# Sequence changes in a minibinder against a bacterial GIY-YIG nuclease family protein

The target was a bacterial GIY-YIG nuclease family protein, or possibly one domain of it: MSAYIYCLYSTGNGVPRYVGLTDEKVSYRFKQHITAALEKEPGAVYDWIRDAWRQGCDVAVFILQEGIMPNDYAMFEQYWIDQFADLLNVLDNRDGKSNSTIAKQVINAIQAQLKLGRRAVPRDTT

The starting design was a 92-residue minibinder: SLRERFRRAARRVVRILEEEIDFEEGNFLEGSVSREEFERVKAKVKRRLVREGKITPEEFEELLKFMKREAQGIPPVFAYEEDIVHIFIKKQ

This is the structural model for those sequences.
Amino acid sequence: MSAYIYCLYSTGNGVPRYVGLTDEKVSYRFKQHITAALEKEPGAVYDWIRDAWRQGCDVAVFILQEGIMPNDYAMFEQYWIDQFADLLNVLDNRDGKSNSTIAKQVINAIQAQLKLGRRAVPRDTT
Amino acid sequence: SLRERFRRAARRVVRILEEEIDFEEGNFLEGSVSREEFERVKAKVKRRLVREGKITPEEFEELLKFMKREAQGIPPVFAYEEDIVHIFIKKQ
Repeated sequence: MSAYIYCLYSTGNGVPRYVGLTDEKVSYRFKQHITAALEKEPGAVYDWIRDAWRQGCDVAVFILQEGIMPNDYAMFEQYWIDQFADLLNVLDNRDGKSNSTIAKQVINAIQAQLKLGRRAVPRDTT
Repeated sequence: SLRERFRRAARRVVRILEEEIDFEEGNFLEGSVSREEFERVKAKVKRRLVREGKITPEEFEELLKFMKREAQGIPPVFAYEEDIVHIFIKKQ
């Protein structure tokens, strides 16, 4: 069985805050995260999801990689965790980590998707 | 008050979503629709609320934000996965 690596982000800024791995459908795993947050489960990821809602934002998922074989799960999961500066996966407070080139490309792609989906948001640019 | 008007409108949003989307029962009512269908459903919700005098057209996006911030329980939640939107609403 192959797996996916995905990230979760708030539509408020498009910055990934969590990286996950699943050998199931990403939709199924994503809905489990949302359900856990709705059921008030304790945990940093669920607290962050509820905070995003409190700010008037939504939570979204972006697929980072697919087709990962079981022997490579830990390596690729850690690889993607290492790319992003602000993940809840990393509780160590060693500040100064920056987004890698690949993480910046992912963030740019997410933010481009958000601009298309947010066309109705009132913003005074003129 | 604006807050009370928005609370009534939010309850109306939930009822319209229940009419327009096929939900499965679990711990919550859960539905999934394409992004395109979700936009069509949102447009229907907006039109019905405006026609019913619950909001002005300009208030719809602020209403959606209000619903997430002001929920007295489990709000309507929209979770985005590429071209799919997952929708969660409170049972009953």

At the site, the binder's second strand paired with a target strand through backbone hydrogen bonds from binder Tyr80 to target Val59 and Val61. Alongside lay a largely hydrophobic surface formed by target Phe30, Ile34, Leu38 and Trp53, covered by binder Phe28, Val77, Ala79, His86 and Phe88. Among the polar contacts, binder Lys68 formed a salt bridge with target Asp58, and binder Glu81 hydrogen-bonded to target Ser27.

Every structure and binding outcome here was computed rather than measured. Each mutant was compared with the parent sequence, meaning the best design up to that point.

## A71L

The A71L mutant was predicted to gain affinity and became the parent sequence. Neither alanine nor the larger leucine kept steady contact with the target from this binder loop, so the contacts did not explain the gain.

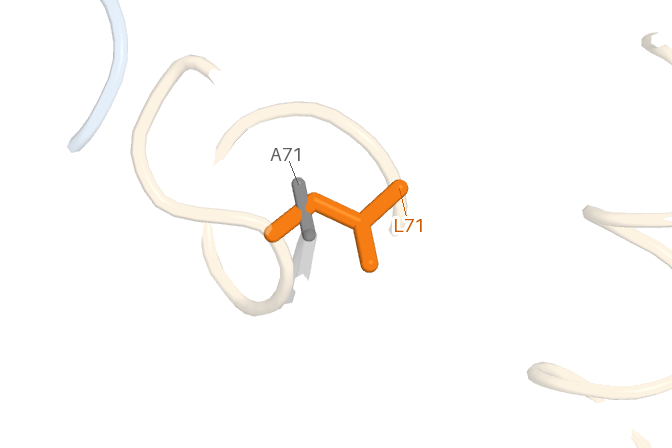
A71L, with the old side chain gray and the new one orange; target residues, blue in other close-ups, were too distant to draw. Throughout, dashed lines are the polar contacts of just the one model drawn; some don't hold up in repeat predictions, and the text doesn't count them.

## R69Q, E81W and E82D

These changes were expected to weaken binding greatly and were dropped. In the parent sequence, binder Arg69 lay against target Gln55, binder Glu81 met target Ser27, Phe30 and Val61, and binder Glu82 grazed the surface. The mutant could not be placed reliably on the target. A bulky tryptophan replacing the hydrogen-bonding Glu81 was a plausible cause, but was never tested alone.

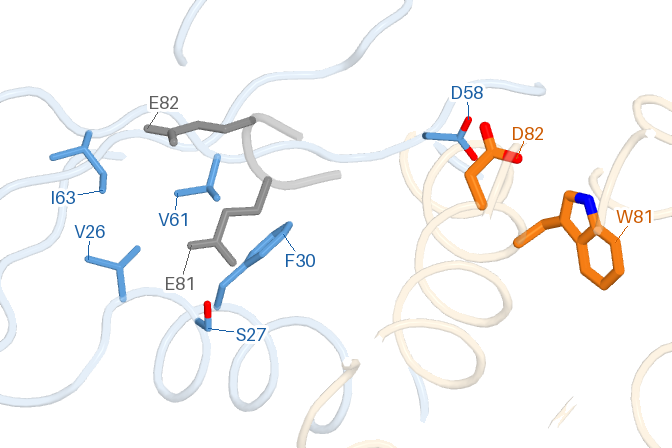
E81W and E82D laid onto the parent's pose, near target Ser27, Phe30, Val61 and Ile63.

## E82G

With E82G, predicted binding improved over the parent sequence, and the change was kept. Binder Glu82, in the loop after the pairing strand, had only brushed target Val61 and Ile63, and glycine just reached Val61. Glycine allows backbone angles that other residues disfavor, so it may have eased the turn.

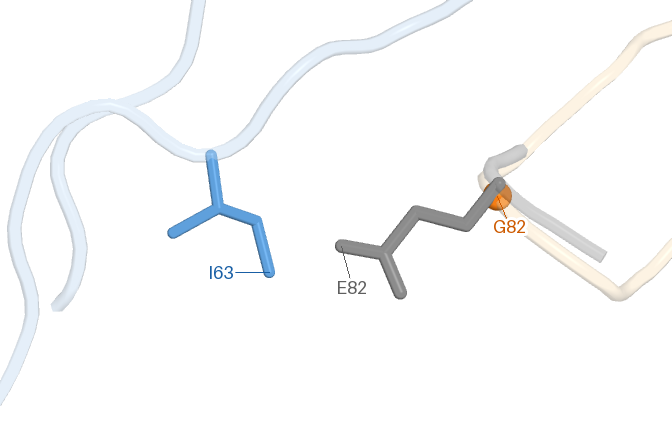
E82G beside target Ile63.

## E30K, G82E and F88Y

This mutant was predicted to lose much affinity and was discarded. On the binder's first strand, Lys30 lost the light contact that glutamate had made with target Lys31 and Thr35. On the third strand, Tyr88 retained target Ile34 and Leu38 but lost Lys31, while the restored binder Glu82 skimmed target Ile63. Repulsion from target Lys31 and reversal of the helpful glycine change could both have contributed, as could the tyrosine.

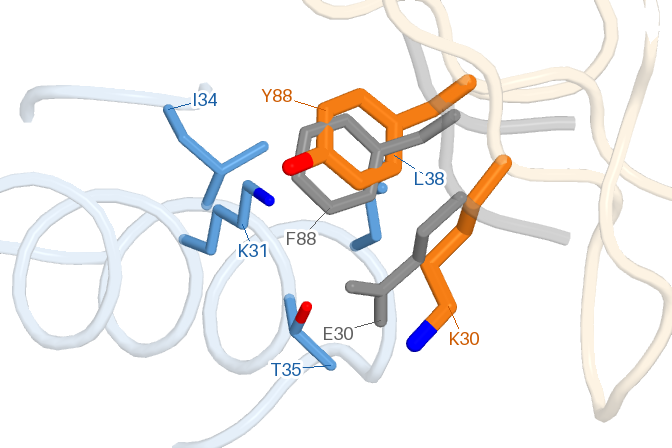
F88Y and E30K near target Lys31, Ile34, Thr35 and Leu38.

## Y80I

Y80I was expected to weaken binding, so binder Tyr80 stayed. Isoleucine preserved the backbone hydrogen bonds to target Val59 and Val61 and still rested against target Asp58 and Ala60. The unchanged partners gave no explanation, although a flat ring may have covered this strand better than a branched side chain.

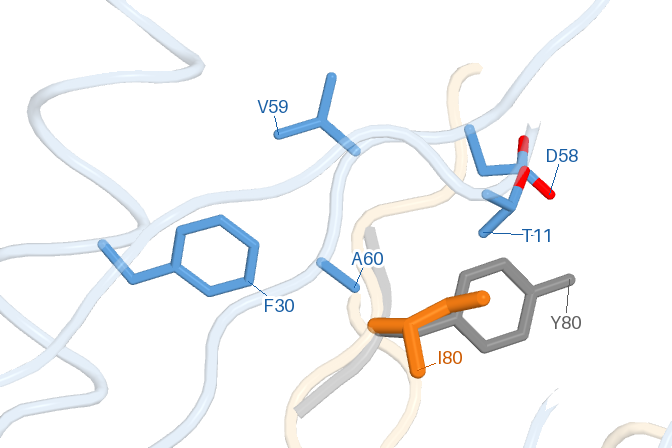
Y80I near target Thr11, Asp58, Val59 and Ala60.

## K68H

With K68H, modelled binding deteriorated, and the parent sequence stood. From the binder's third helix, Lys68 had touched target Gly56 and formed the salt bridge with Asp58. Histidine met target Trp53 and Gly56 but offered Asp58 only a hydrogen bond. Being shorter and mostly neutral, it was probably a poor substitute for the charged lysine.

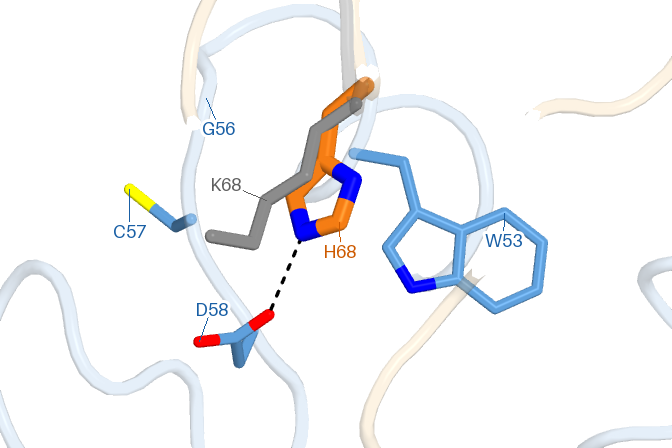
K68H among target Trp53, Gly56, Cys57 and Asp58.

## L2K and R69Q

This double mutant was predicted to gain affinity, and both changes were carried forward. Binder Arg69, on the third helix, had only skimmed target residues Trp53 to Gly56. Glutamine settled against Arg54, Gln55 and Gly56 and hydrogen-bonded to the Arg54 backbone. Binder position 2, on the first helix, had no lasting target contact either way. The closer fit at 69 may have helped, but neither change was isolated.

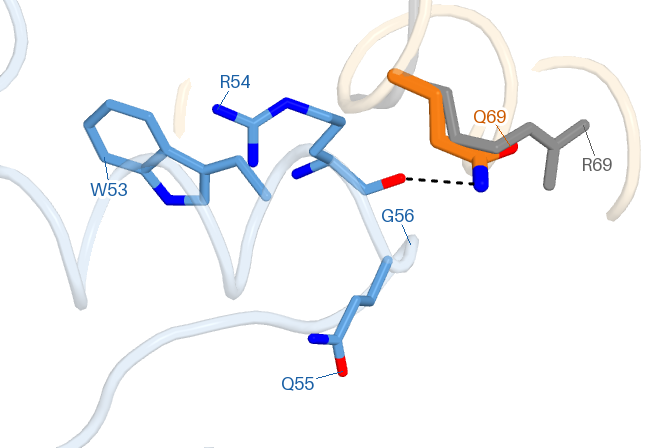
R69Q beside target Trp53, Arg54, Gln55 and Gly56.

## Y80I with Lys2 and Gln69 present

On the updated parent sequence, Y80I was again expected to weaken binding and was dropped. The strand pairing and the contacts with target Asp58 and Ala60 survived, but binder Lys68 no longer rested against Asp58. The repeated loss suggested that the side chain at 80 mattered even with its backbone bonds intact.

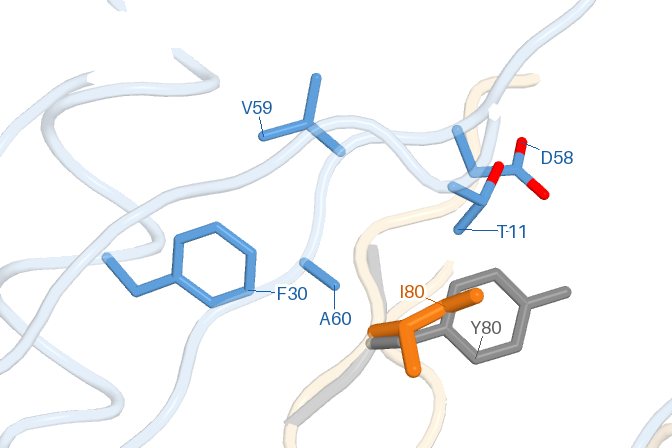
Y80I with target Thr11, Phe30, Asp58, Val59 and Ala60.

## K65Q and G73A

With this pair, computed binding deteriorated, and neither change was kept. On the binder's third helix, Gln65 retained lysine's contact with target Gly56 and added a hydrogen bond to its backbone. In the following loop, Ala73 lost glycine's faint contact with target Leu38. Losing a positive charge or some loop flexibility may have outweighed the new bond.

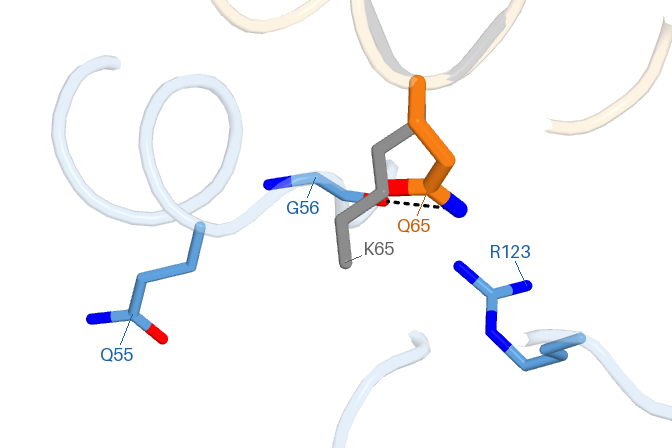
K65Q near target Gln55, Gly56 and Arg123.

## A79V

The A79V mutant was predicted to lose a great deal of affinity and was rejected. Binder Ala79, on the pairing strand, had tucked its methyl group against target Phe30 and Ile34. With valine, no dependable bound arrangement emerged. The space was probably too tight for two more carbons, however well their hydrophobicity suited the surface.

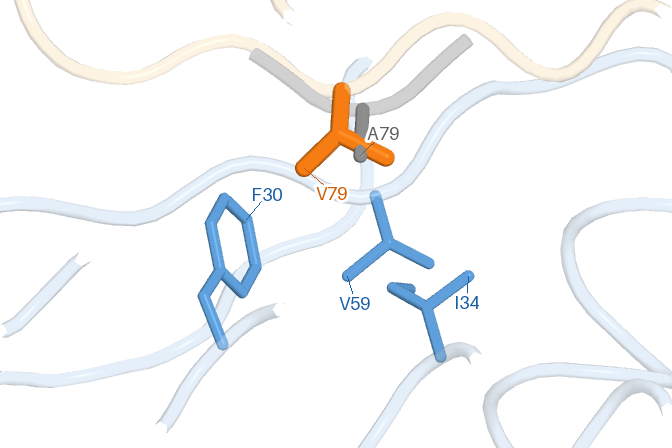
A79V near target Phe30, Ile34 and Val59.

## F88Y

F88Y alone was expected to weaken binding greatly, and the parent sequence stood. Binder Tyr88 kept phenylalanine's contacts with target Lys31, Ile34 and Leu38 and added Thr35, while binder His86 lost touch with target Lys31. In this sequence, the added hydroxyl may have been costly to bury or may have shifted the third strand.

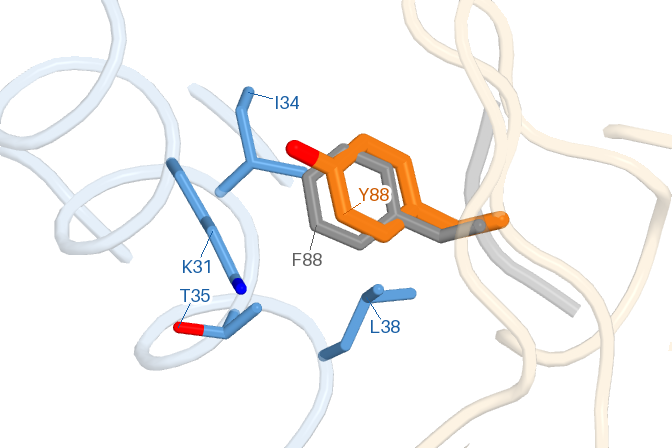
F88Y against target Lys31, Ile34, Thr35 and Leu38.

## Q69R, P76M and F88Y

With these changes, predicted binding improved over the parent sequence, and all three were kept. Binder Arg69 held the hydrogen bond to the backbone of target Arg54, though it gave up Gln55 and Gly56. Binder Tyr88 met the same target residues as in the single mutant, and position 76 had no steady contact as proline or methionine.

Elsewhere, binder Glu30, Val77 and Phe78 gained contacts with target Lys31, Leu38 and Asp58, respectively. Binder Asn27 lost its hydrogen bond to target Glu39, and binder Lys68 left target Gly56 and Cys57. Proline constrains the backbone, so removing it from the second strand may have let the sheet accommodate tyrosine. The gain could be assigned only to the combination.

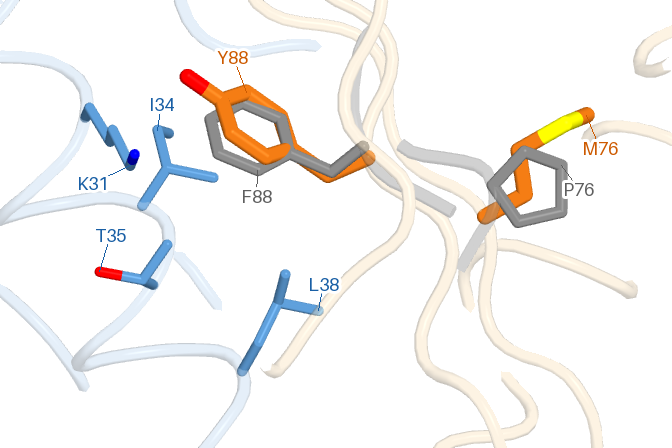
F88Y and P76M, with target Lys31, Ile34, Thr35 and Leu38.

## P75K

The P75K mutant was predicted to gain affinity and became the parent sequence. Binder Pro75, on the second strand, had scarcely reached target Leu38, whereas lysine lay against both Leu38 and Trp53. Binder Lys68 also regained close contact with target Gly56, Cys57 and Asp58. Lysine's long hydrocarbon stem probably helped cover the hydrophobic surface, and removing proline may have relaxed the strand.

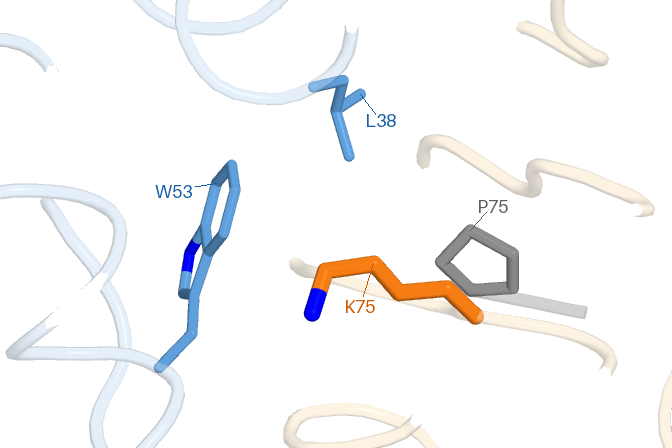
P75K beside target Leu38 and Trp53.

## L71I

L71I was expected to leave binding about as it was, so binder Leu71 stayed. Leucine had by now come within grazing distance of target Lys40, while isoleucine made no lasting contact. That marginal interaction from the loop apparently counted for little.

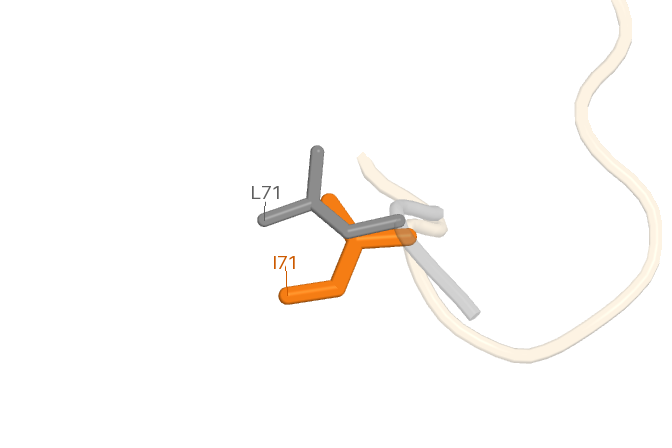
L71I, with no target residue near enough to draw.

## V77F, A79Y and Y80K

With these changes to the pairing strand, modelled binding deteriorated sharply, and all were dropped. Binder Val77 had met target Leu38 and Trp53, binder Ala79 target Phe30 and Ile34, and binder Tyr80 target Thr11, Asp58 and Ala60. The mutant's position on the target was uncertain. Crowding at 79 and loss of the ring at 80 both fitted earlier results, though the effects could not be separated.

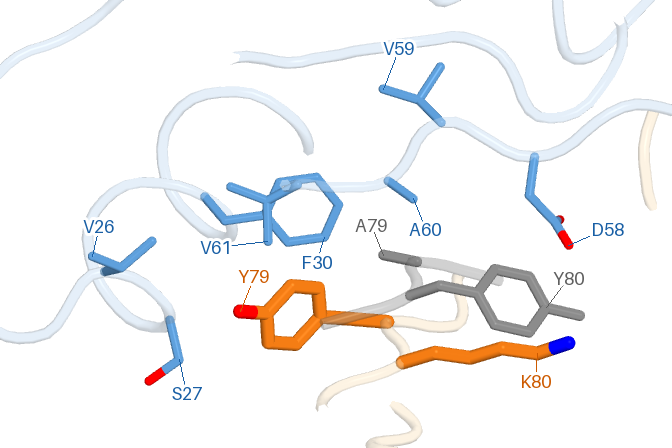
Y80K and A79Y near target Phe30, Asp58, Val59, Ala60 and Val61.

## Q92N

The Q92N mutant was predicted to keep roughly the affinity of the parent sequence and was not adopted. The binder's C-terminal glutamine had lightly touched target Lys40, and the shorter asparagine had no steady partner, suggesting that this contact was dispensable.

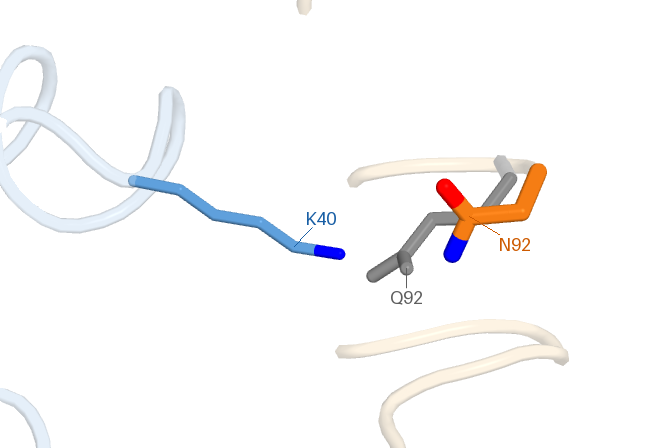
Q92N near target Lys40.

## E81K

E81K was expected to weaken binding greatly and was rejected. On the binder's pairing strand, lysine still touched target Ser27, Phe30 and Val61 and added Val26, but glutamate's hydrogen bond to Ser27 disappeared. Among other shifts, binder Phe78 lost its backbone hydrogen bond to target Asp58, and binder His86 left target Phe30. Lysine's charged side chain cannot accept a hydrogen bond, so the change probably removed an anchor for the strand.

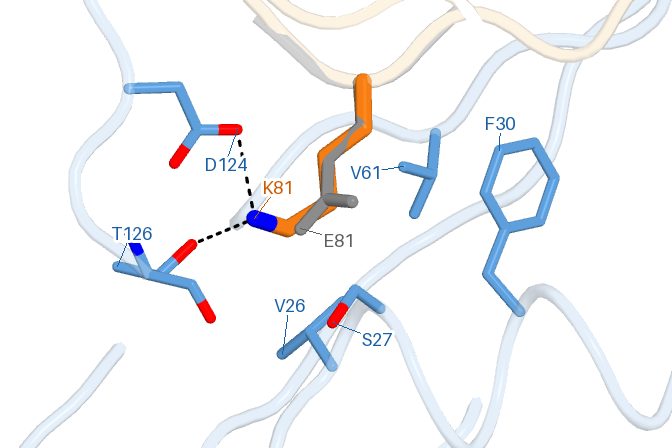
E81K near target Val26, Ser27, Phe30 and Val61.

## The resulting design and the target's preferences

The best design carried L2K, A71L, P75K, P76M, E82G and F88Y. It was predicted to bind far better than the starting design, with a confidently modelled interface.

Its sequence was: SKRERFRRAARRVVRILEEEIDFEEGNFLEGSVSREEFERVKAKVKRRLVREGKITPEEFEELLKFMKRELQGIKMVFAYEGDIVHIYIKKQ

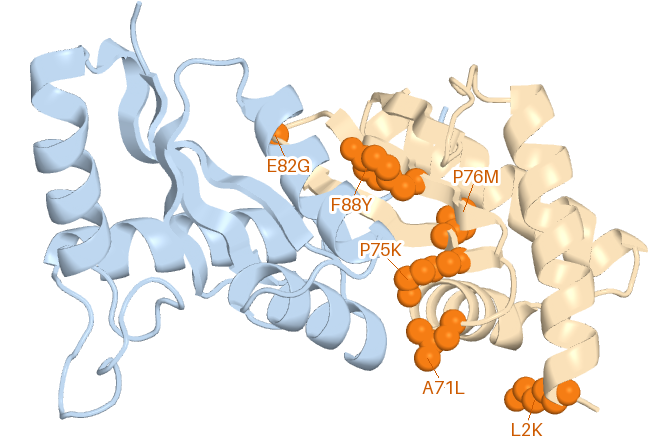
The whole final complex, with the target pale blue, the binder pale orange and the side chains that differed from the start as orange spheres.

The predictions favored a binder strand paired with target Val59 and Val61, carrying a small alanine at 79, an aromatic tyrosine at 80 and a glutamate at 81 to accept a hydrogen bond from target Ser27. Binder Phe28, Val77, the stem of Lys75 and a ring at 88 covered the hydrophobic surface around target Leu38. Binder Lys68 and Glu30 supplied opposite charges to target Asp58 and Lys31, and either arginine or glutamine at binder position 69 could bond to the backbone of target Arg54. In the binder's loops, Leu71 and Gly82 were favored despite little direct contact.

The predictions argued against extra bulk at binder position 79, isoleucine at 80, charge reversal at 81 and histidine at 68. Tyrosine at 88 appeared in an improved design only together with Q69R and P76M, so without those changes phenylalanine was the safer choice.